# Antibody contacts at a loop-and-helix site on a LuxR-type domain

A flexible loop beside a helical surface poses a double chemical problem: a binder must bury nonpolar side chains while finding partners for the backbone groups it removes from water. The target here, an HTH luxR-type domain-containing protein from Bacteroidota, presents such a site to an antibody Fv. All structures are modelled, so every effect on binding is a prediction rather than a measurement.

Target sequence: MNREKDVVPSIMGIDTQDIKMIELIAEGRTYSEISEELKVKPSKVETLRKLLISKTRTRNTASLVSFAYRYGLLKV

Starting antibody: VH: QVQLKESGPGILQPSQTLSLTCSFSGFSLTSSGNSISWIRQPSGKGLEWLAHIWGDDYKFYNPSLKSRLKISKDTSNNQVFLKITSVDTADTATYYCVQGGPGYWGQGTSVTVSS VL: DIVLTQSPGSLAVSLGQRATISCRASESVSDGDTNYLHWYQQKPGQPPKLLIYRASNRASGIPDRFSGSGSRTDFTLTINPVEADDVATYYCQQGFSVPVTFGAGTKLEIK

H: and L: mark the antibody's heavy and light chains, each numbered sequentially, while unprefixed residues belong to the target. Each design modifies the running best, initially the starting antibody, and is compared with it.

## 1. L:V98N

On the modelled evidence, L:V98N is a large loss for binding. In CDR-L3, L:Val98 rests against Ile14, Thr56 and Phe67 and shares a backbone hydrogen bond with Lys55. The asparagine variant cannot be placed reliably, perhaps because its amide is costly to bury in these largely nonpolar surroundings.

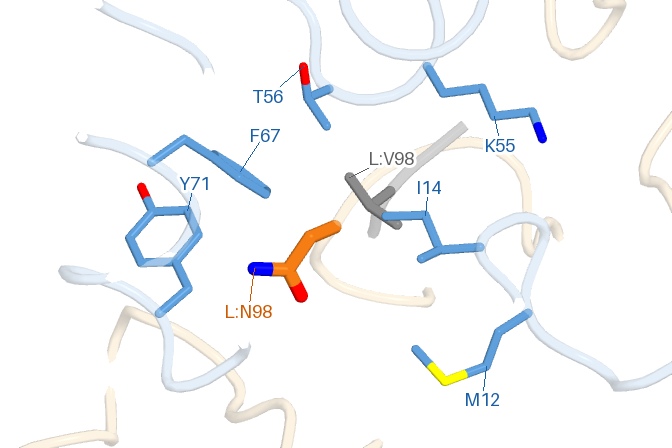
L:V98N near Ile14, Lys55, Thr56 and Phe67, with the old side chain gray, the new one orange and target residues blue. Here and below, any dashes link polar atoms that lie close in one sampled model; only those that persist from model to model count as bonds in the text.

## 2. H:F60L

In summary, H:F60L is a predicted improvement, and it becomes the running best. Both side chains at this CDR-H2 position lie against Met12, Phe67, Tyr71 and Leu73. The contacts therefore leave the gain unexplained, although the smaller, more flexible leucine may fit this hydrophobic patch more easily.

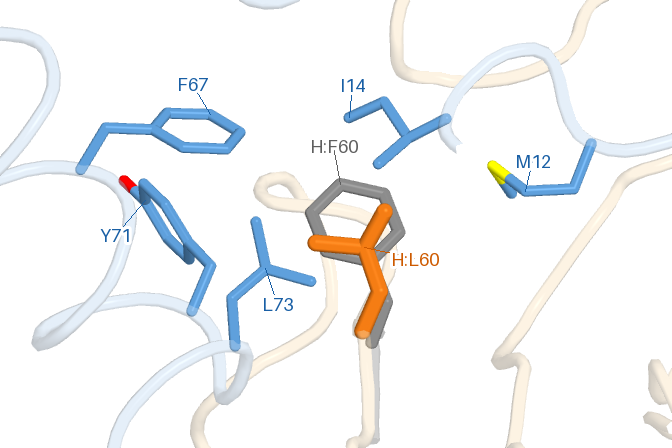
H:F60L among Met12, Phe67, Tyr71 and Leu73.

## 3. L:Y53K

When it comes to L:Y53K, predicted binding gets much worse. The framework residue L:Tyr53 lies against Pro9, a favorable pairing of aromatic and proline rings. Lysine substitutes a flexible, charged chain for that flat surface, which may be why no dependable binding arrangement emerges.

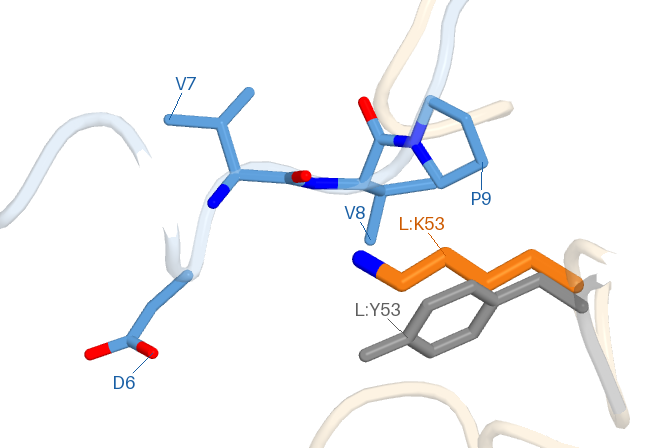
L:Y53K, overlaid on the earlier design's pose, beside Val8 and Pro9.

## 4. H:D57E

As modelled, H:D57E makes little difference to binding, and it is not kept. H:Asp57 in CDR-H2 forms a salt bridge with Lys75, whereas the longer glutamate only grazes that lysine. The bridge may be worth little, or a new contact between H:Ser32 and Thr16 may compensate.

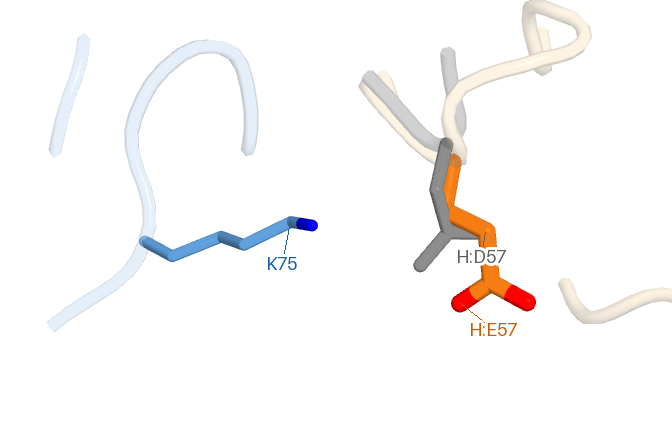
H:D57E beside Lys75.

## 5. L:V100H

The predicted result of L:V100H is a setback. L:Val100 in CDR-L3 touches Ile11 and Met12, but histidine retains only Met12. H:Trp49 and H:Leu60 also lose Met12, and H:Gly100 loses its backbone hydrogen bond with Ile11. Despite new contacts elsewhere, the larger polar ring seems to disturb the seating of the target loop.

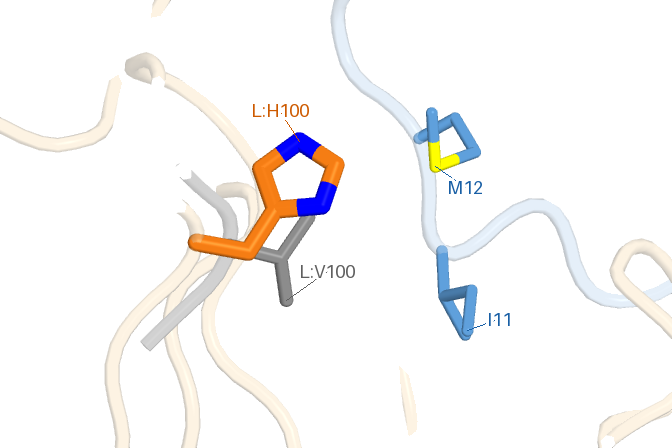
L:V100H beside Ile11 and Met12.

## 6. L:R54V

With L:R54V, computed binding stays about where it was, so arginine remains. In CDR-L2, L:Arg54 only brushes Pro9, while valine sits against it. L:Tyr36 also gains contact with Pro9 as H:Pro102 loses it, suggesting that coverage of the proline is largely redistributed.

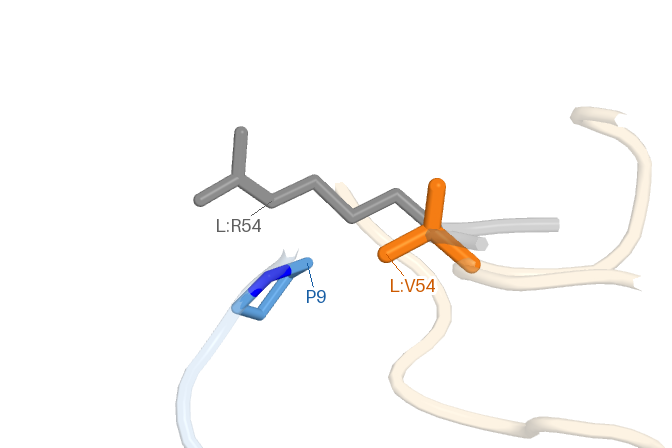
L:R54V beside Pro9.

## 7. H:L60H

By prediction, H:L60H is a severe loss for binding. It removes the leucine that meets Met12, Phe67, Tyr71 and Leu73, and the resulting complex is too uncertain to describe. Since the larger phenylalanine is accommodated here, histidine's polarity is a likelier cause than its size.

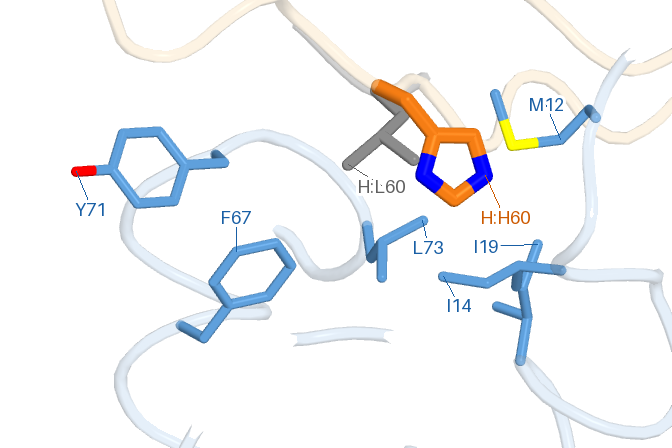
H:L60H, overlaid on the earlier design's pose, among Met12, Phe67, Tyr71 and Leu73.

## 8. H:Y58N and L:F96V

Taken together, H:Y58N and L:F96V are a major predicted setback. In CDR-H2, asparagine keeps the tyrosine's contact with Ile19 but loses its hydrogen bond to Glu23. In CDR-L3, phenylalanine covers Leu51, Ser54 and Lys55, whereas valine merely skims Gly13 and Lys55. Both changes remove aromatic surface, and their effects cannot be separated.

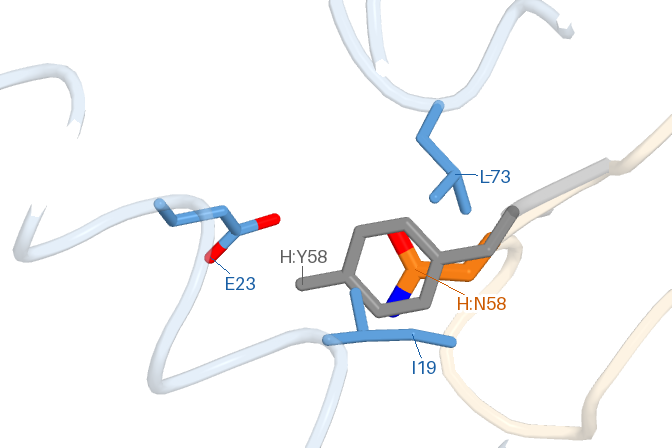
H:Y58N near Ile19, Glu23 and Leu73.

## 9. H:Y58F

As for H:Y58F, predicted binding is essentially unchanged, and tyrosine stays. Phenylalanine cannot form the hydrogen bond to Glu23, but its ring touches both that residue and Ile19. The hydroxyl thus appears dispensable in this background.

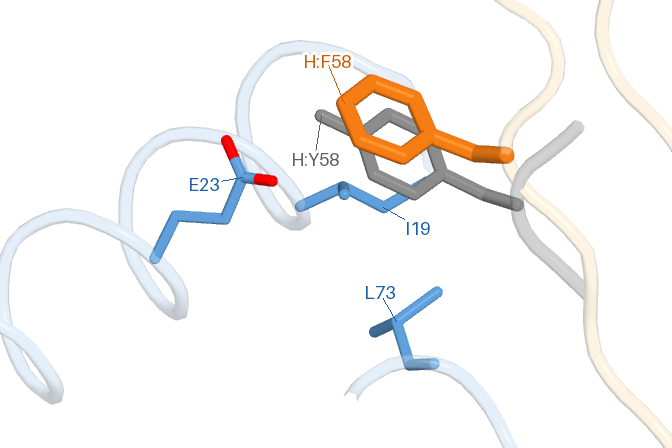
H:Y58F near Ile19, Glu23 and Leu73.

## 10. L:F96Y

In the model, L:F96Y has no appreciable effect on binding, so it is not adopted. Tyrosine keeps the contact with Lys55 and hydrogen-bonds to Ser54, but gives up Leu51, as does L:Asp31. A polar gain plausibly balances a nonpolar loss.

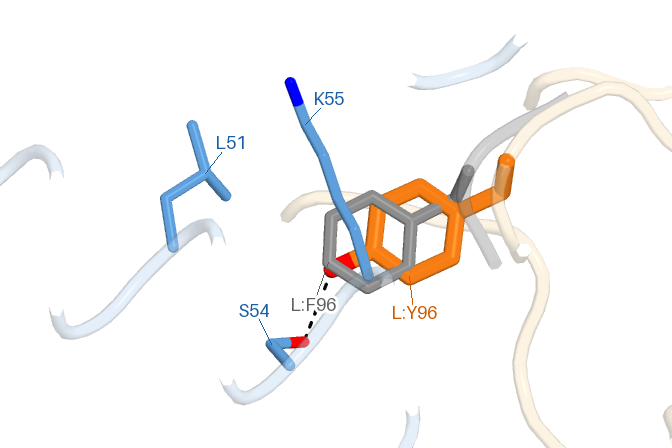
L:F96Y beside Leu51, Ser54 and Lys55.

## 11. H:G101D

Overall, H:G101D is a computed improvement, and it joins H:F60L in the running best. The CDR-H3 glycine makes only glancing contact with Val8, Pro9 and Ser10, while aspartate settles against Ser10. H:Gly103 gains a backbone hydrogen bond with Pro9, H:Val98 reaches Ile11 and H:Tyr104 reaches Val8, although H:Pro102 loses Pro9. With no salt bridge formed, the benefit may come from a better-shaped CDR-H3.

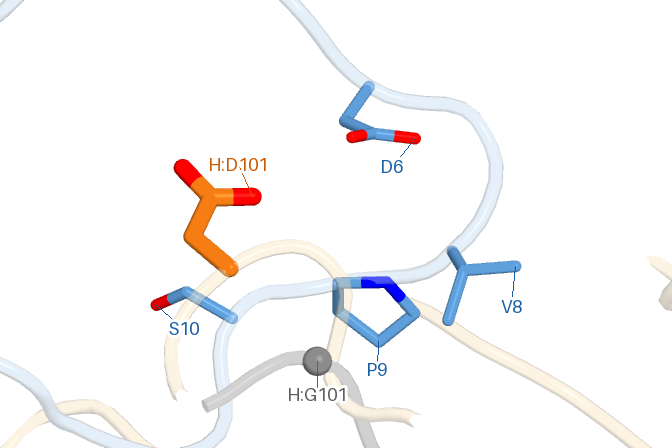
H:G101D beside Val8, Pro9 and Ser10.

## 12. H:G103L

Turning to H:G103L, predicted binding gets worse. Leucine reaches Ile11, but the glycine's backbone hydrogen bond with Pro9 disappears, and H:Ile39 and H:Val98 lose their own contacts with Ile11. The added bulk seems to displace existing interactions around CDR-H3.

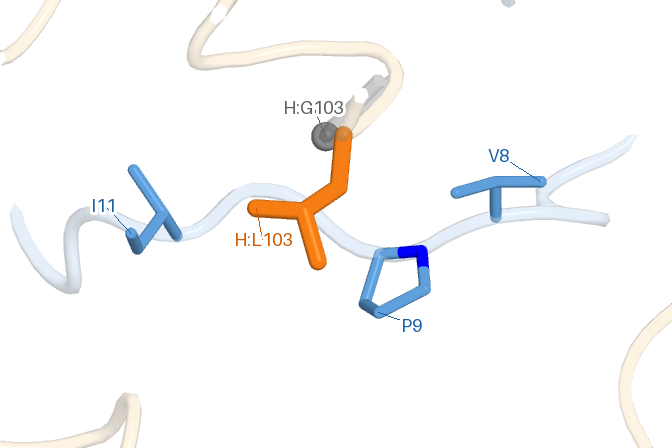
H:G103L near Val8, Pro9 and Ile11.

## 13. H:Y58F and L:D31G

On the modelled evidence, combining H:Y58F with L:D31G is a large loss for binding. Phenylalanine retains Ile19, Glu23 and Leu73 but lacks the hydrogen bond to Glu23. Position L:31 in CDR-L1 is marginally in touch with Leu51 both before and after. Elsewhere, H:Gly103 loses its bond with Pro9, and H:Tyr104 and L:Leu50 lose Val8.

Because H:Y58F alone is neutral in design 9, suspicion falls on the glycine, which may loosen CDR-L1. However, the background differs and L:D31G is never tested alone.

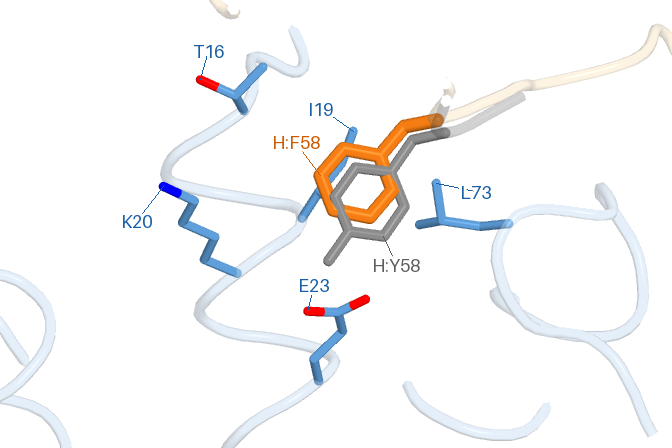
H:Y58F near Ile19, Glu23 and Leu73.

## 14. L:S97L

In summary, L:S97L is a severe predicted setback. L:Ser97 in CDR-L3 hydrogen-bonds to the backbone of Lys55 and touches Arg57. Leucine spreads over Lys55, Thr56 and Arg57 but cannot make that bond, while heavy-chain contacts with Ile11 and Ile14 are lost. Since design 4 loses the same bond at no evident cost, leucine's bulk may be the greater problem.

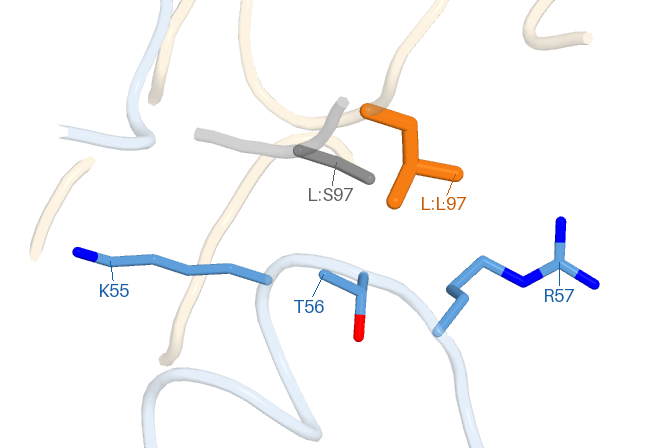
L:S97L beside Lys55, Thr56 and Arg57.

## 15. H:D56E and L:Y36M

With H:D56E and L:Y36M together, predicted binding gets better, and both enter the running best. Neither original residue touches the target consistently. The longer glutamate in CDR-H2 reaches Thr16, while the methionine in CDR-L1 lightly brushes Ser10 and Gly13. H:Tyr58 trades Leu73 for Thr16, and H:Lys59 gains a backbone hydrogen bond with Gly72. CDR-H2 may be better seated, but neither change can be credited individually.

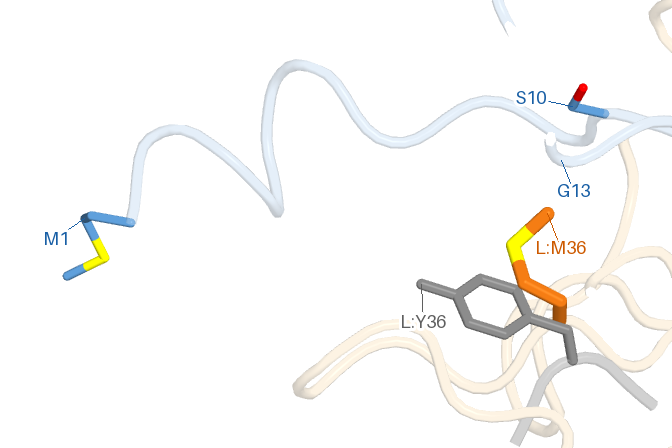
L:Y36M near Ser10 and Gly13.

## 16. H:D57P and H:G100I

As modelled, the pairing of H:D57P and H:G100I is a heavy loss for binding. Proline abandons the salt bridge with Lys75. Isoleucine touches Ile11 and Met12 but forfeits the glycine's backbone hydrogen bond with Ile11, although H:Asp101 now bonds to that residue. H:Trp49 also loses Met12, and H:Lys59 loses its bond with Gly72. Both changes restrict backbone conformation, so either could be responsible.

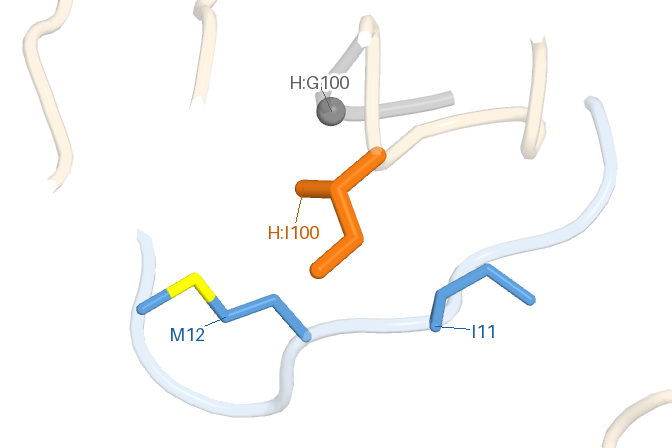
H:G100I beside Ile11 and Met12.

## 17. L:M36R

The computed result of L:M36R is a setback. Methionine's faint contact with Ser10 and Gly13 gives way to an arginine with no consistent partner. In the other chain, H:Trp54 loses Leu73 and H:Lys59 loses Gly72. The local contacts explain little, so the effect may be indirect.

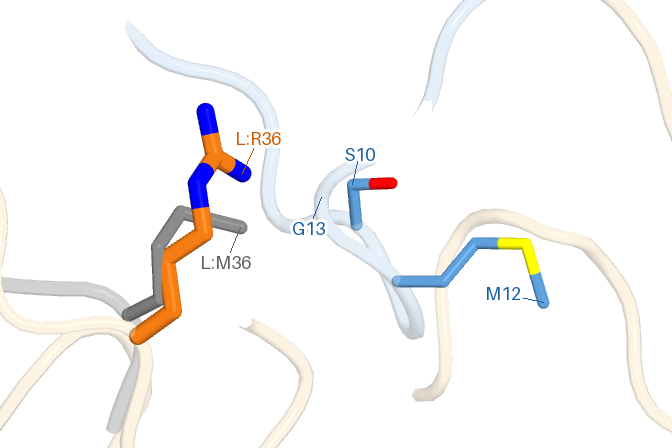
L:M36R near Ser10, Met12 and Gly13.

## 18. H:Y61D and H:D101G

When it comes to H:Y61D with H:D101G, predicted binding gets worse. Aspartate at H:61 in CDR-H2 preserves the backbone hydrogen bond with Tyr71 but loses the tyrosine's contact with Gly72. Glycine at H:101 replaces contact with Pro9 by a slight touch along Val8 to Ser10, and L:His38 loses its hydrogen bond to the Ser10 backbone. Reversing the gain of design 11 plausibly contributes, leaving the effect of H:Y61D unresolved.

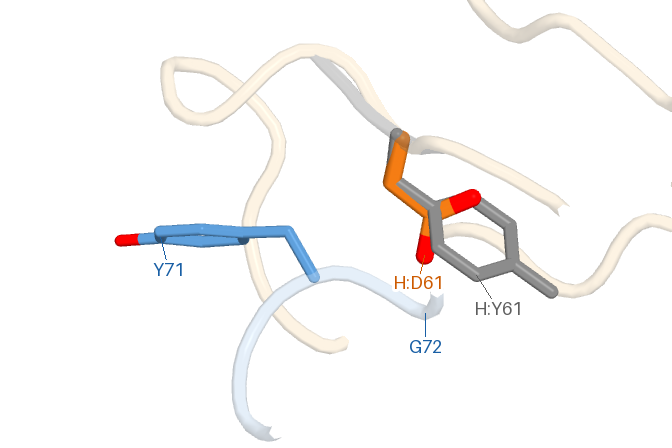
H:Y61D beside Tyr71 and Gly72.

## The best design and what the site requires

Design 15 is the best overall, carrying H:D56E, H:F60L, H:G101D and L:Y36M. Its interface is modelled with confidence, and it is predicted to bind far better than the starting antibody.

Final antibody: VH: QVQLKESGPGILQPSQTLSLTCSFSGFSLTSSGNSISWIRQPSGKGLEWLAHIWGEDYKLYNPSLKSRLKISKDTSNNQVFLKITSVDTADTATYYCVQGDPGYWGQGTSVTVSS VL: DIVLTQSPGSLAVSLGQRATISCRASESVSDGDTNMLHWYQQKPGQPPKLLIYRASNRASGIPDRFSGSGSRTDFTLTINPVEADDVATYYCQQGFSVPVTFGAGTKLEIK

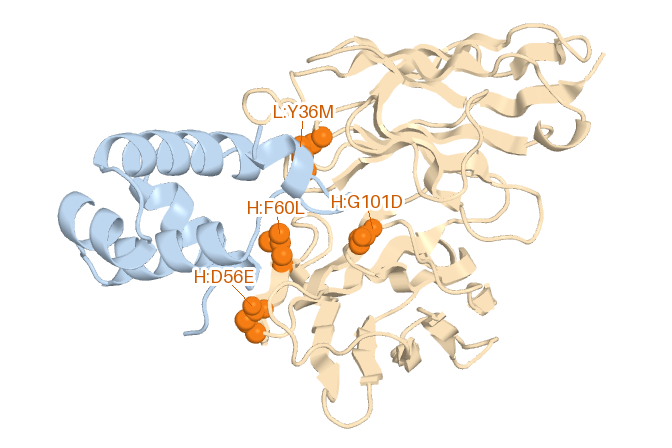
The final complex, with the target pale blue, the antibody pale orange and side chains that differ from the start as orange spheres.

The predictions favor a nonpolar core around Ile11, Met12, Phe67 and Leu73. This means leucine at H:60 and valine at L:98 and L:100, with H:Trp49, H:His52 and H:Trp54 also surrounding Met12. They favor tyrosine at L:53 against Pro9, and support aromatic rings at H:58 against Ile19 and L:96 against Lys55, where the hydroxyl appears optional.

Backbone hydrogen bonds complete the modelled interface, joining H:Gly100 to Ile11, L:Gly95 to Gly13, L:Val98 to Lys55, and CDR-H2 to the stretch from Tyr71 to Leu73. The predictions favor aspartate at H:101, glycine at H:103, a small residue at L:97, and H:Glu56 paired with L:Met36. More tentatively, they support keeping H:Gly100 and L:Asp31.

The changes to avoid, on this computed evidence, are polar substitutions in the core, positive charge at L:36 or L:53, and bulky side chains that add local contact while displacing neighbors from the target loop.